# A nanobody against an MqsR family toxin

The nanobody covers a patch of a bacterial type II toxin of the MqsR family, where a charged loop and a short strand lead into a helix with exposed hydrophobic side chains. All structures and binding effects here are computed, not measured.

Target sequence: MNIRPTYDLKKLKKLIANEETRHFTKTSIVNAFGLGFSVTEIIDVILSLENSNFYKTMPKRDCVGIWQDVYHSTGKGFDLYIKLQETPKNTGVIINFKQK

Starting nanobody, numbered sequentially along the chain: QVQLVESGGGLVQAGGSLRLSCAASGYTDSIRFIGWFRQAPGKEREGVAAMFISDGLLLYADSVKGRFTISRDKGKNTVYLQMDSLKPEDTATYYCAASSSEDRILSGYQWGQGTQVTVSS

Computed backbone of the complex, before any changes:
């Protein structure tokens, strides 16, 4: 199990805090919508992440050389699985936001 | 720029039904995501049901699945929310919202004025 994230969490949080540099995948939107999270609530959970919430880094399915960082957290009474990525274009991506 | 006007709210007894309408006008060809959100007093606004325009994918909050149905009349630029088996916890102001970008869908909404739904026990 990897114990080191691929991306710097402080930088990810900065990118995700800014609408112009954050993106949601369709998967993250569908899952978060199903759990009843607002945008503000999603962002608040992510901005509250610490390195101790890091679970693992993993390769993106079907994409060689791309890694994605998984965090575990809580929000609105759910245990959450949060998958994040940074792109070369200085973008923070919420890859998944679902119940653990 | 898109203008959204909601209608169809009201007072209904638990177990009843309502149909909300959202009439869109202006630059409606720019809409890529449209749906219904609600806000109860003292709570944050939450998503209820929505639609991706590009592929027709429908989204529902788990709390309304099987009870609410979103649909669209493309010819009238109108989106509907059929609400069946209503519960007191569905009481809220219901808002229609649309976004012109799938990439910024959760943060760049144009909003309607809202319509009140009150479900009595």
């Amino acid at each position: 199990m990897n114990i080191r994230p691929t991306y710097d969490l402080k930088k990810l949080k900065k990118l995700i805090a800014n609408e112009e540099t954050r993106h949601f995948t369709k998967t993250s939107i569908v899952n978060a919508f199903g759990l009843g999270f607002s945008v503000t609530e999603i962002i608040d959970v992510i901005l509250s992440l610490e390195n101790s919430n890091f679970y693992k880094t993993m390769p993106k399915r079907d994409c060689v050389g791309i890694w994605q960082d998984v965090y575990h957290s809580t929000g609105k009474g759910f245990d959450l699985y949060i998958k994040l990525q940074e792109t070369p274009k200085n973008t923070g991506v919420i890859i998944n936001f679902k119940q653990k | 720029q898109v203008q959204l006007v909601e209608s169809g709210g009201g007072l209904v007894q638990a177990g009843g039904s309502l149909r909300l309408s959202c009439a869109a006008s202006g630059y409606t060809d720019s809409i890529r995501f449209i749906g219904w959100f609600r806000q109860a007093p003292g709570k944050e606004r939450e998503g209820v049901a929505a639609m991706f325009i590009s592929d027709g994918l429908l989204l529902y909050a788990d709390s309304v699945k099987g009870r609410f149905t979103i649909s669209r009349d493309k010819g009238k630029n109108t989106v509907y929310l059929q609400m069946d088996s209503l519960k007191p916890e569905d009481t809220a102001t219901y808002y229609c919202a649309a976004s012109s970008s799938e990439d910024r869908i959760l943060s760049g909404y144009q909003w309607g004025q809202g319509t009140q739904v009150t479900v009595s026990s």

At the outset, CDR2 lies against the target's Lys26, Ile29, Val30 and Phe33. CDR3 reaches the target's Glu19, Glu20, His23, Phe24, Ile29 and Val39, while the framework touches its Phe33, Gly34 and Glu41. Each variant is built on, and compared with, the working design, meaning the best so far. Substitutions always refer to the binder.

## 1. F52P and S107G

Combining F52P in CDR2 with S107G in CDR3 gives a variant that ranks lower. Phe52 rests against the target's Lys26 and Ile29, and Ser107 against its Glu19. Proline removes an aromatic ring and glycine loosens the backbone, but the variant cannot be placed reliably, so the cause stays open.

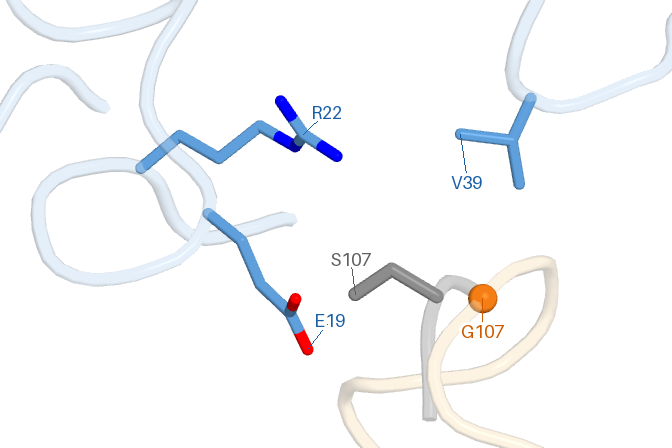
S107G laid onto the earlier pose near target Glu19, Arg22 and Val39, with the old side chain gray, the new orange and the target's residues blue. Each close-up shows one of several predicted models, with close polar atoms joined by dashes; a bond that most other predictions lack is treated as absent in the text.

## 2. F52Y and G108R

With F52Y and G108R, predicted binding is much weaker. Tyrosine adds a hydroxyl to the ring beside the target's Lys26 and Ile29. Arginine puts bulk and charge at a CDR3 position that had no consistent target contact. No dependable pose emerges, and either could be responsible.

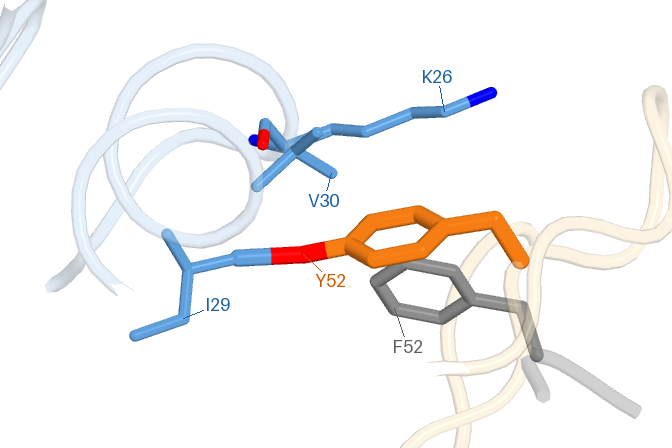
F52Y with target Lys26, Ile29 and Val30.

## 3. D103S

D103S in CDR3 leaves the ranking about level. Serine touches the target's His23 just as aspartate does, suggesting that this contact needs no negative charge in the starting pose. The working design keeps Asp103.

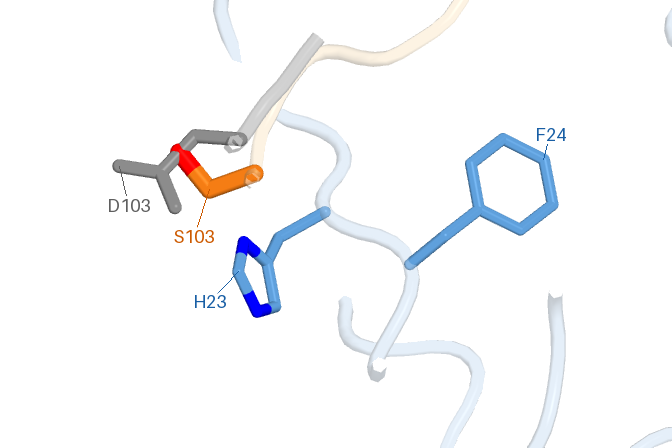
D103S with target His23 and Phe24.

## 4. L59M and D103N

L59M in CDR2, together with D103N, makes little predicted difference. Methionine, another flexible hydrophobic side chain, covers the target's Ile29, Val30 and Phe33 as leucine does, and Asn103 stays against its His23. The binder's framework Phe37 loses contact with target Phe33. Neither substitution is kept.

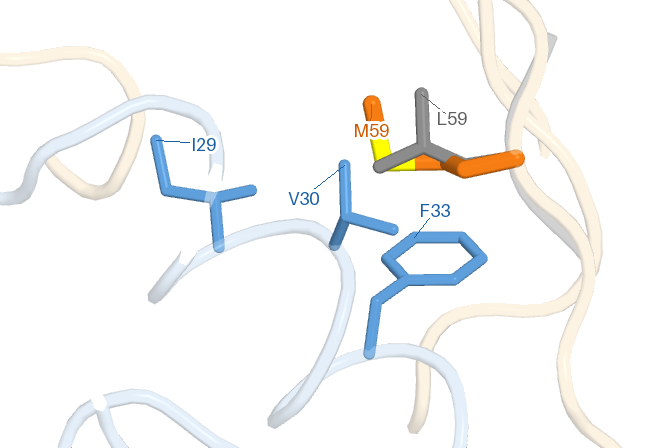
L59M with target Ile29, Val30 and Phe33.

## 5. L106V

The CDR3 variant L106V is predicted to bind more weakly. Leu106 reaches a hydrophobic cluster formed by the target's Phe24, Ile29 and Val39. Valine is shorter and may not fill that space, although the variant's pose is too uncertain to tell.

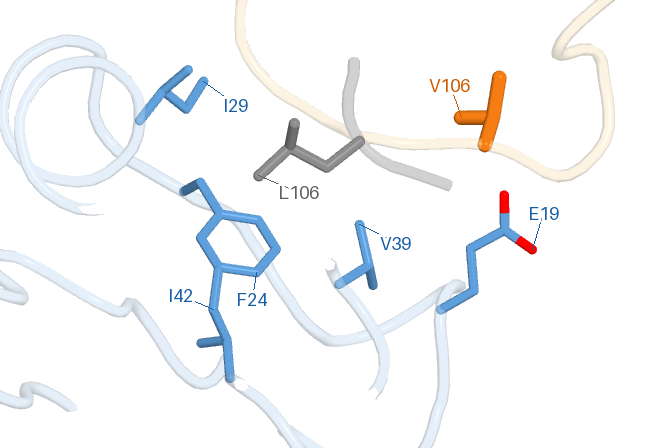
L106V laid onto the earlier pose, with target Glu19, Phe24, Ile29, Val39 and Ile42.

## 6. L106Y

L106Y ranks about the same as the working design. Tyrosine keeps the contacts with the target's Ile29 and Val39 but gives up Phe24. Taken with the valine result, this suggests that the cluster needs a side chain with enough reach and can accept a ring. Leu106 stays.

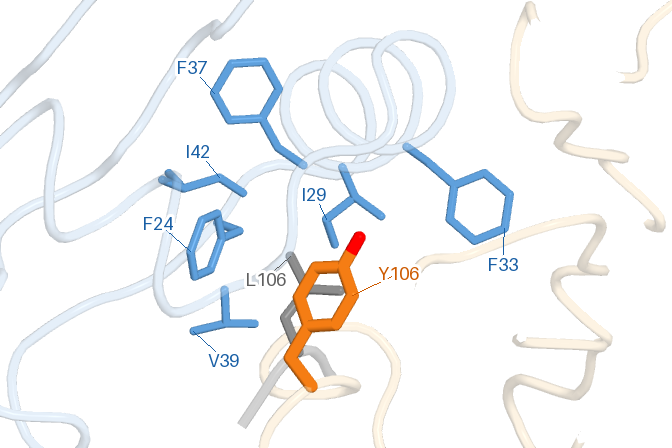
L106Y with target Phe24, Ile29, Phe33, Phe37, Val39 and Ile42.

## 7. R104Y

R104Y in CDR3 is predicted to bind far more tightly and becomes the working design. Arginine's salt bridge to the target's Glu20 is gone, and the pose shifts. Tyr104 takes over the Phe24, Ile29 and Val39 cluster from Leu106 and forms a backbone-to-backbone hydrogen bond with Phe24. A sheltered ring and a paired backbone plausibly offer more than a surface salt bridge.

In the new pose, the binder's Phe52 and Leu57 gain contact with target Val30, and its Glu102 meets target Lys26. The binder's Phe37 and Ala50 leave target Phe33. Its Glu44 also parts from target Glu41, which may relieve repulsion between the two acids.

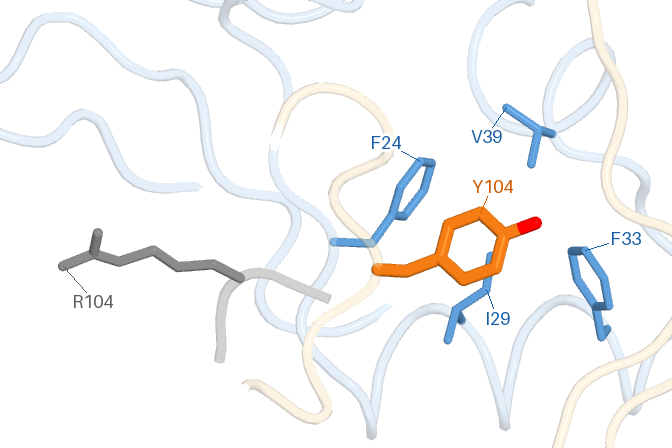
R104Y with the old binder laid onto the new pose, beside target Phe24, Ile29, Phe33 and Val39.

## 8. I105N and L106P

The CDR3 pair I105N and L106P ranks higher, and both are carried forward. Since the shift, Ile105 has faced the target's His23 and Leu106 its Glu19, polar partners for hydrophobic side chains. Asn105 keeps the His23 contact and adds a hydrogen bond, while Pro106 only grazes Glu19.

The binder's Ser107 now lies against Glu19 and hydrogen-bonds to its backbone, though Asp103 loses a hydrogen bond to the backbone of target Lys26. Better polar matching and a stiffer loop could both contribute, and their shares cannot be separated.

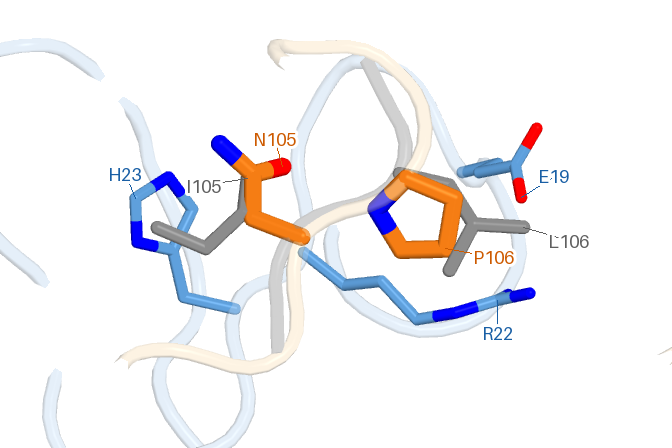
I105N and L106P with target Glu19, Arg22 and His23.

## 9. L57P and E102D

Predicted binding weakens with L57P in CDR2 and E102D in CDR3. Pro57 still touches the target's Val30, and the shorter Asp102 retains the salt bridge to its Lys26. Elsewhere, the binder's Asp55 trades its Lys26 salt bridge for a backbone hydrogen bond, and Leu59 loses target Ile29 and Val30. Asp103 gains contact with target Thr25 and the Lys26 backbone, but this apparently does not make up for the disturbed CDR2.

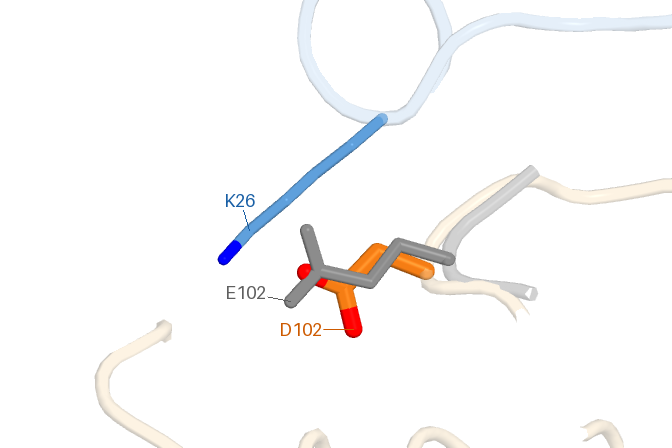
E102D with target Lys26.

## 10. L57G and E102R

L57G with E102R ranks far lower. Glycine removes the side chain covering the target's Val30, and arginine replaces the acidic partner of its Lys26 with a like charge. Both are plausible liabilities, but no reliable pose is available to distinguish them.

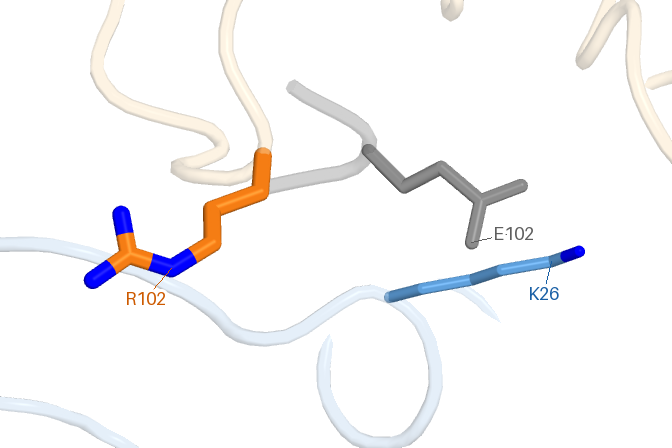
E102R laid onto the earlier pose, with target Lys26.

## 11. F52I and L57S

The CDR2 substitutions F52I and L57S are predicted to weaken binding greatly. Ile52 keeps the target's Lys26 but no longer reaches Val30, and the small, polar Ser57 also leaves Val30, making no lasting contact. The pose shifts, breaking the binder's Glu102 salt bridge to Lys26 and its Ser107 hydrogen bond to target Glu19. Losing hydrophobic cover on the helix may unsettle both loops.

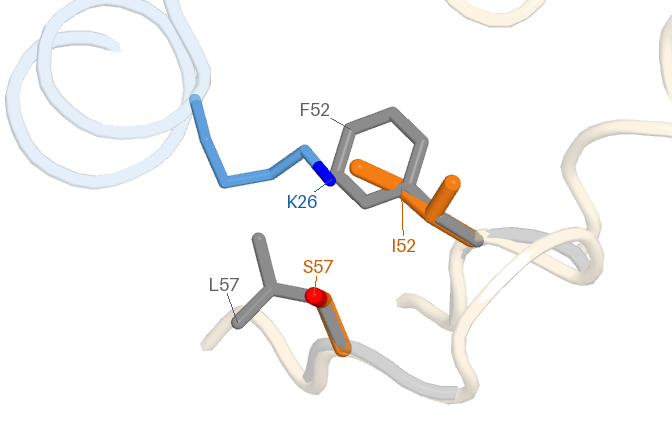
F52I and L57S with the old binder laid onto the new pose, beside target Lys26.

## 12. L57F and P106H

A variant carrying L57F and P106H ranks much lower. Phe57 preserves the contact with the target's Val30, while His106 lacks even proline's light touch on Glu19. That glutamate also loses its salt bridge to the binder's framework Arg45 and its contacts with Ser107. The location of these losses points toward position 106, without clearing Phe57.

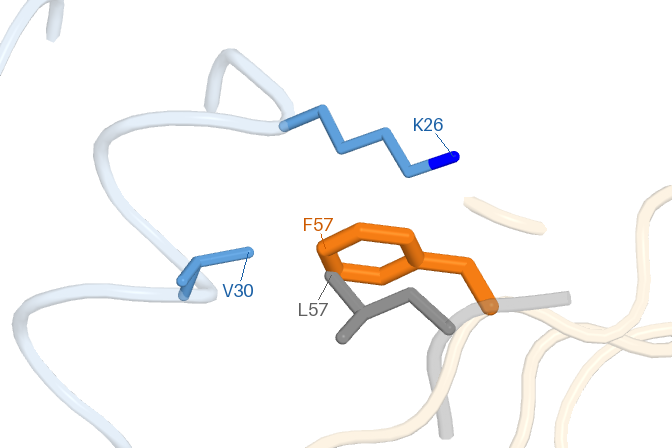
L57F with target Lys26 and Val30.

## 13. P106D

P106D alone is predicted to bind much more weakly. Asp106 makes no persistent contact, and the target's Glu19 again loses the binder's Arg45 salt bridge and its close fit against Ser107. Charge repulsion is possible, but the similar losses with histidine suggest that proline matters by shaping the loop for its neighbors.

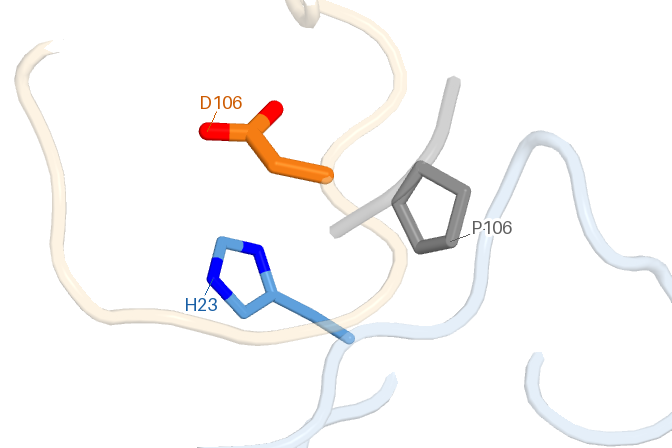
P106D with the old binder laid onto the new pose, near target His23.

## 14. Y104S

Y104S drops far down the ranking. Serine could in principle keep the backbone hydrogen bond to the target's Phe24, but it cannot span Phe24, Ile29 and Val39 as tyrosine does. The variant finds no well-defined pose, consistent with the ring acting as an anchor.

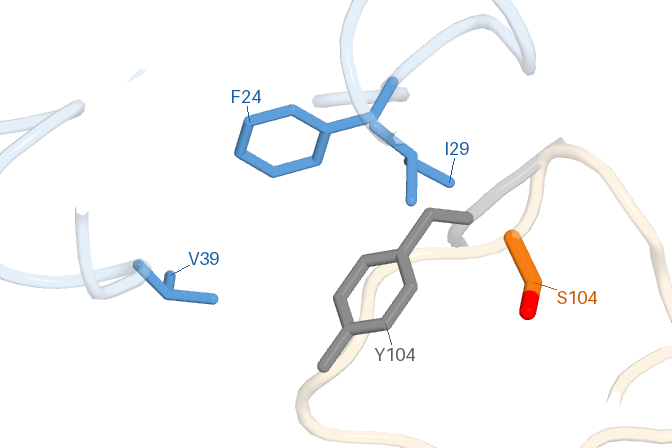
Y104S with target Phe24, Ile29 and Val39.

## 15. F52Y and E102W

Together, F52Y and E102W give far weaker predicted binding. The nanobody adopts a different pose, with Tyr52 against the target's Ile29 instead of Lys26 and Val30. Trp102 cannot form glutamate's salt bridge to Lys26 and finds no stable partner. As in variant 2, the effect of F52Y is not isolated.

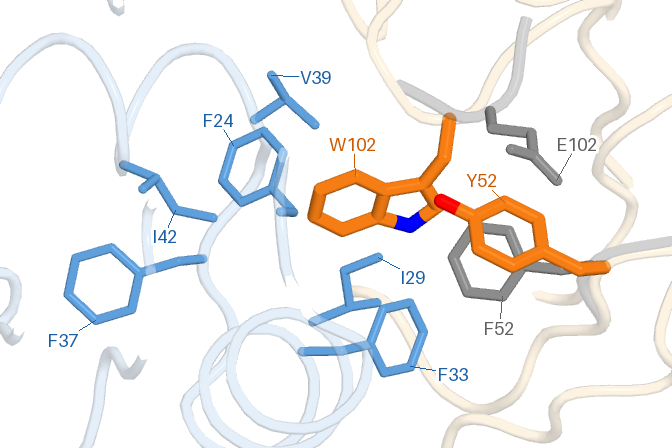
F52Y and E102W with the old binder laid onto the new pose, near target Phe24, Ile29, Phe33, Phe37, Val39 and Ile42.

## 16. D103Q and Y104R

The variant with D103Q and Y104R ranks far lower. Glutamine lengthens and neutralizes the side chain that hydrogen-bonds to the target's His23, and arginine puts a charge where tyrosine meets the hydrophobic cluster. The pose is unresolved. Reversing the substitution from variant 7 is a likely cause, though Gln103 may contribute.

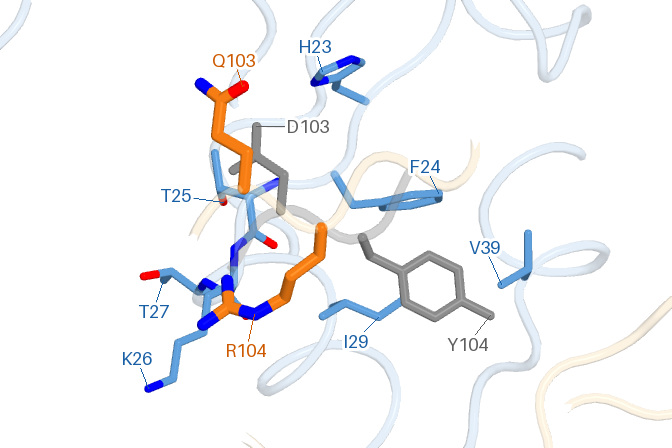
D103Q and Y104R laid onto the earlier pose, with target His23, Phe24, Thr25, Lys26, Thr27, Ile29 and Val39.

## 17. D103I

With D103I, the nanobody is predicted to bind far more weakly. Isoleucine cannot make aspartate's hydrogen bond to the target's His23 and holds no regular contact. The pose shifts, and the binder's Ala50 regains target Phe33. However, the Arg45 salt bridge to target Glu19 breaks, and Glu102 and Asn105 lose their close fit against Lys26 and His23, respectively. Serine and asparagine were tolerated here in the starting pose, so polarity may matter more than charge.

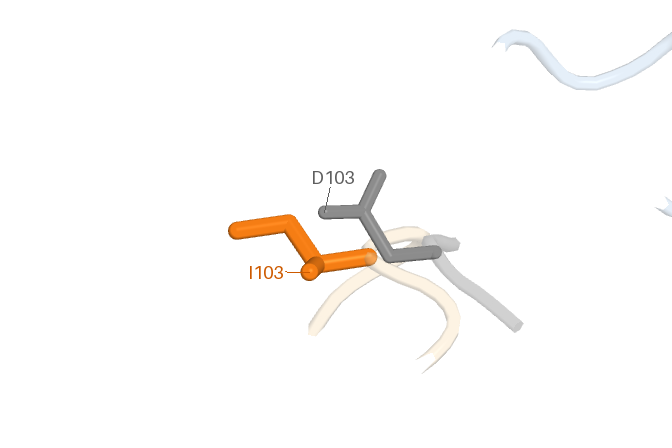
D103I with the old binder laid onto the new pose and no target residue close enough to draw.

## 18. D55G and Y104F

Pairing D55G in CDR2 with Y104F yields a much lower ranking. Glycine removes a salt bridge to the target's Lys26, while phenylalanine keeps the ring that meets Phe24, Ile29 and Val39 but drops its hydroxyl. With two substitutions and no trustworthy pose, this does not establish that the hydroxyl is needed.

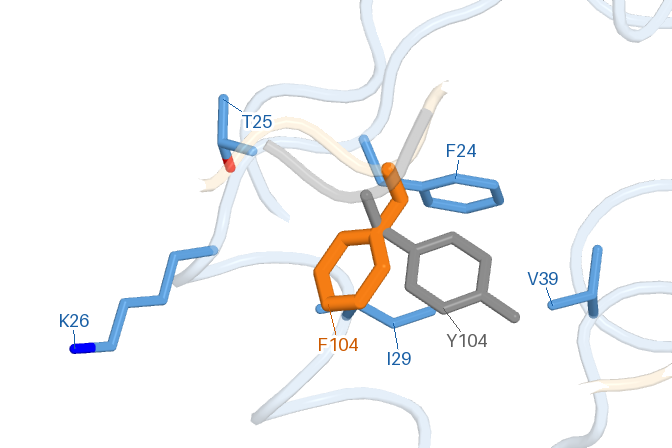
Y104F laid onto the earlier pose, with target Phe24, Thr25, Lys26, Ile29 and Val39.

## 19. F52E

F52E sharply weakens predicted binding. Glutamate might seem a suitable partner for the target's Lys26, but the binder's Asp55 and Glu102 already pair with that charge. Phe52 instead offers a nonpolar face to Lys26 and Val30. Losing it is a plausible explanation, although the variant's placement is uncertain.

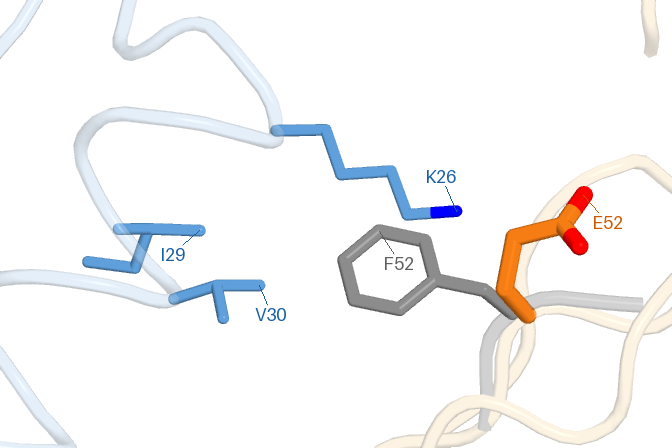
F52E laid onto the earlier pose, with target Lys26, Ile29 and Val30.

## The final design

Variant 8, carrying R104Y, I105N and L106P, is the best overall. It ranks far higher than the starting nanobody, and its interface is predicted with confidence.

Final sequence: QVQLVESGGGLVQAGGSLRLSCAASGYTDSIRFIGWFRQAPGKEREGVAAMFISDGLLLYADSVKGRFTISRDKGKNTVYLQMDSLKPEDTATYYCAASSSEDYNPSGYQWGQGTQVTVSS

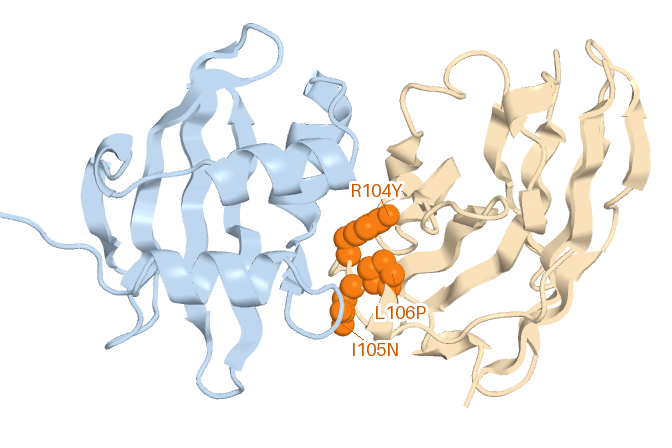
The final complex, with the target pale blue, the binder pale orange and the side chains that differ from the start as orange spheres.

## What this target wants from a binder

The predictions favor an aromatic anchor at binder position 104, with tyrosine filling the target's Phe24, Ile29 and Val39 cluster and pairing with the Phe24 backbone. Serine and arginine fare far worse there.

Along the target's helix, they favor hydrophobic cover from the binder's Phe52, Leu57 and Leu59 over Ile29, Val30, Phe33 and the nonpolar stem of Lys26. The binder's acidic Asp55 and Glu102 meet that lysine's charge. Every variant altering Phe52 ranks lower, as do those altering positions 55, 57 or 102, though the evidence for these three comes only from paired substitutions.

Toward the target's strand and loop, the favored side chains are polar. The binder's Asp103 and Asn105 hydrogen-bond to target His23, while Ser107 and Arg45 hold target Glu19, apparently helped by the shape that Pro106 gives CDR3. In this pose, the predictions argue against a hydrophobic residue like isoleucine at 103, against replacing Pro106, and against trading the rings at 52 and 104 for charged or small side chains.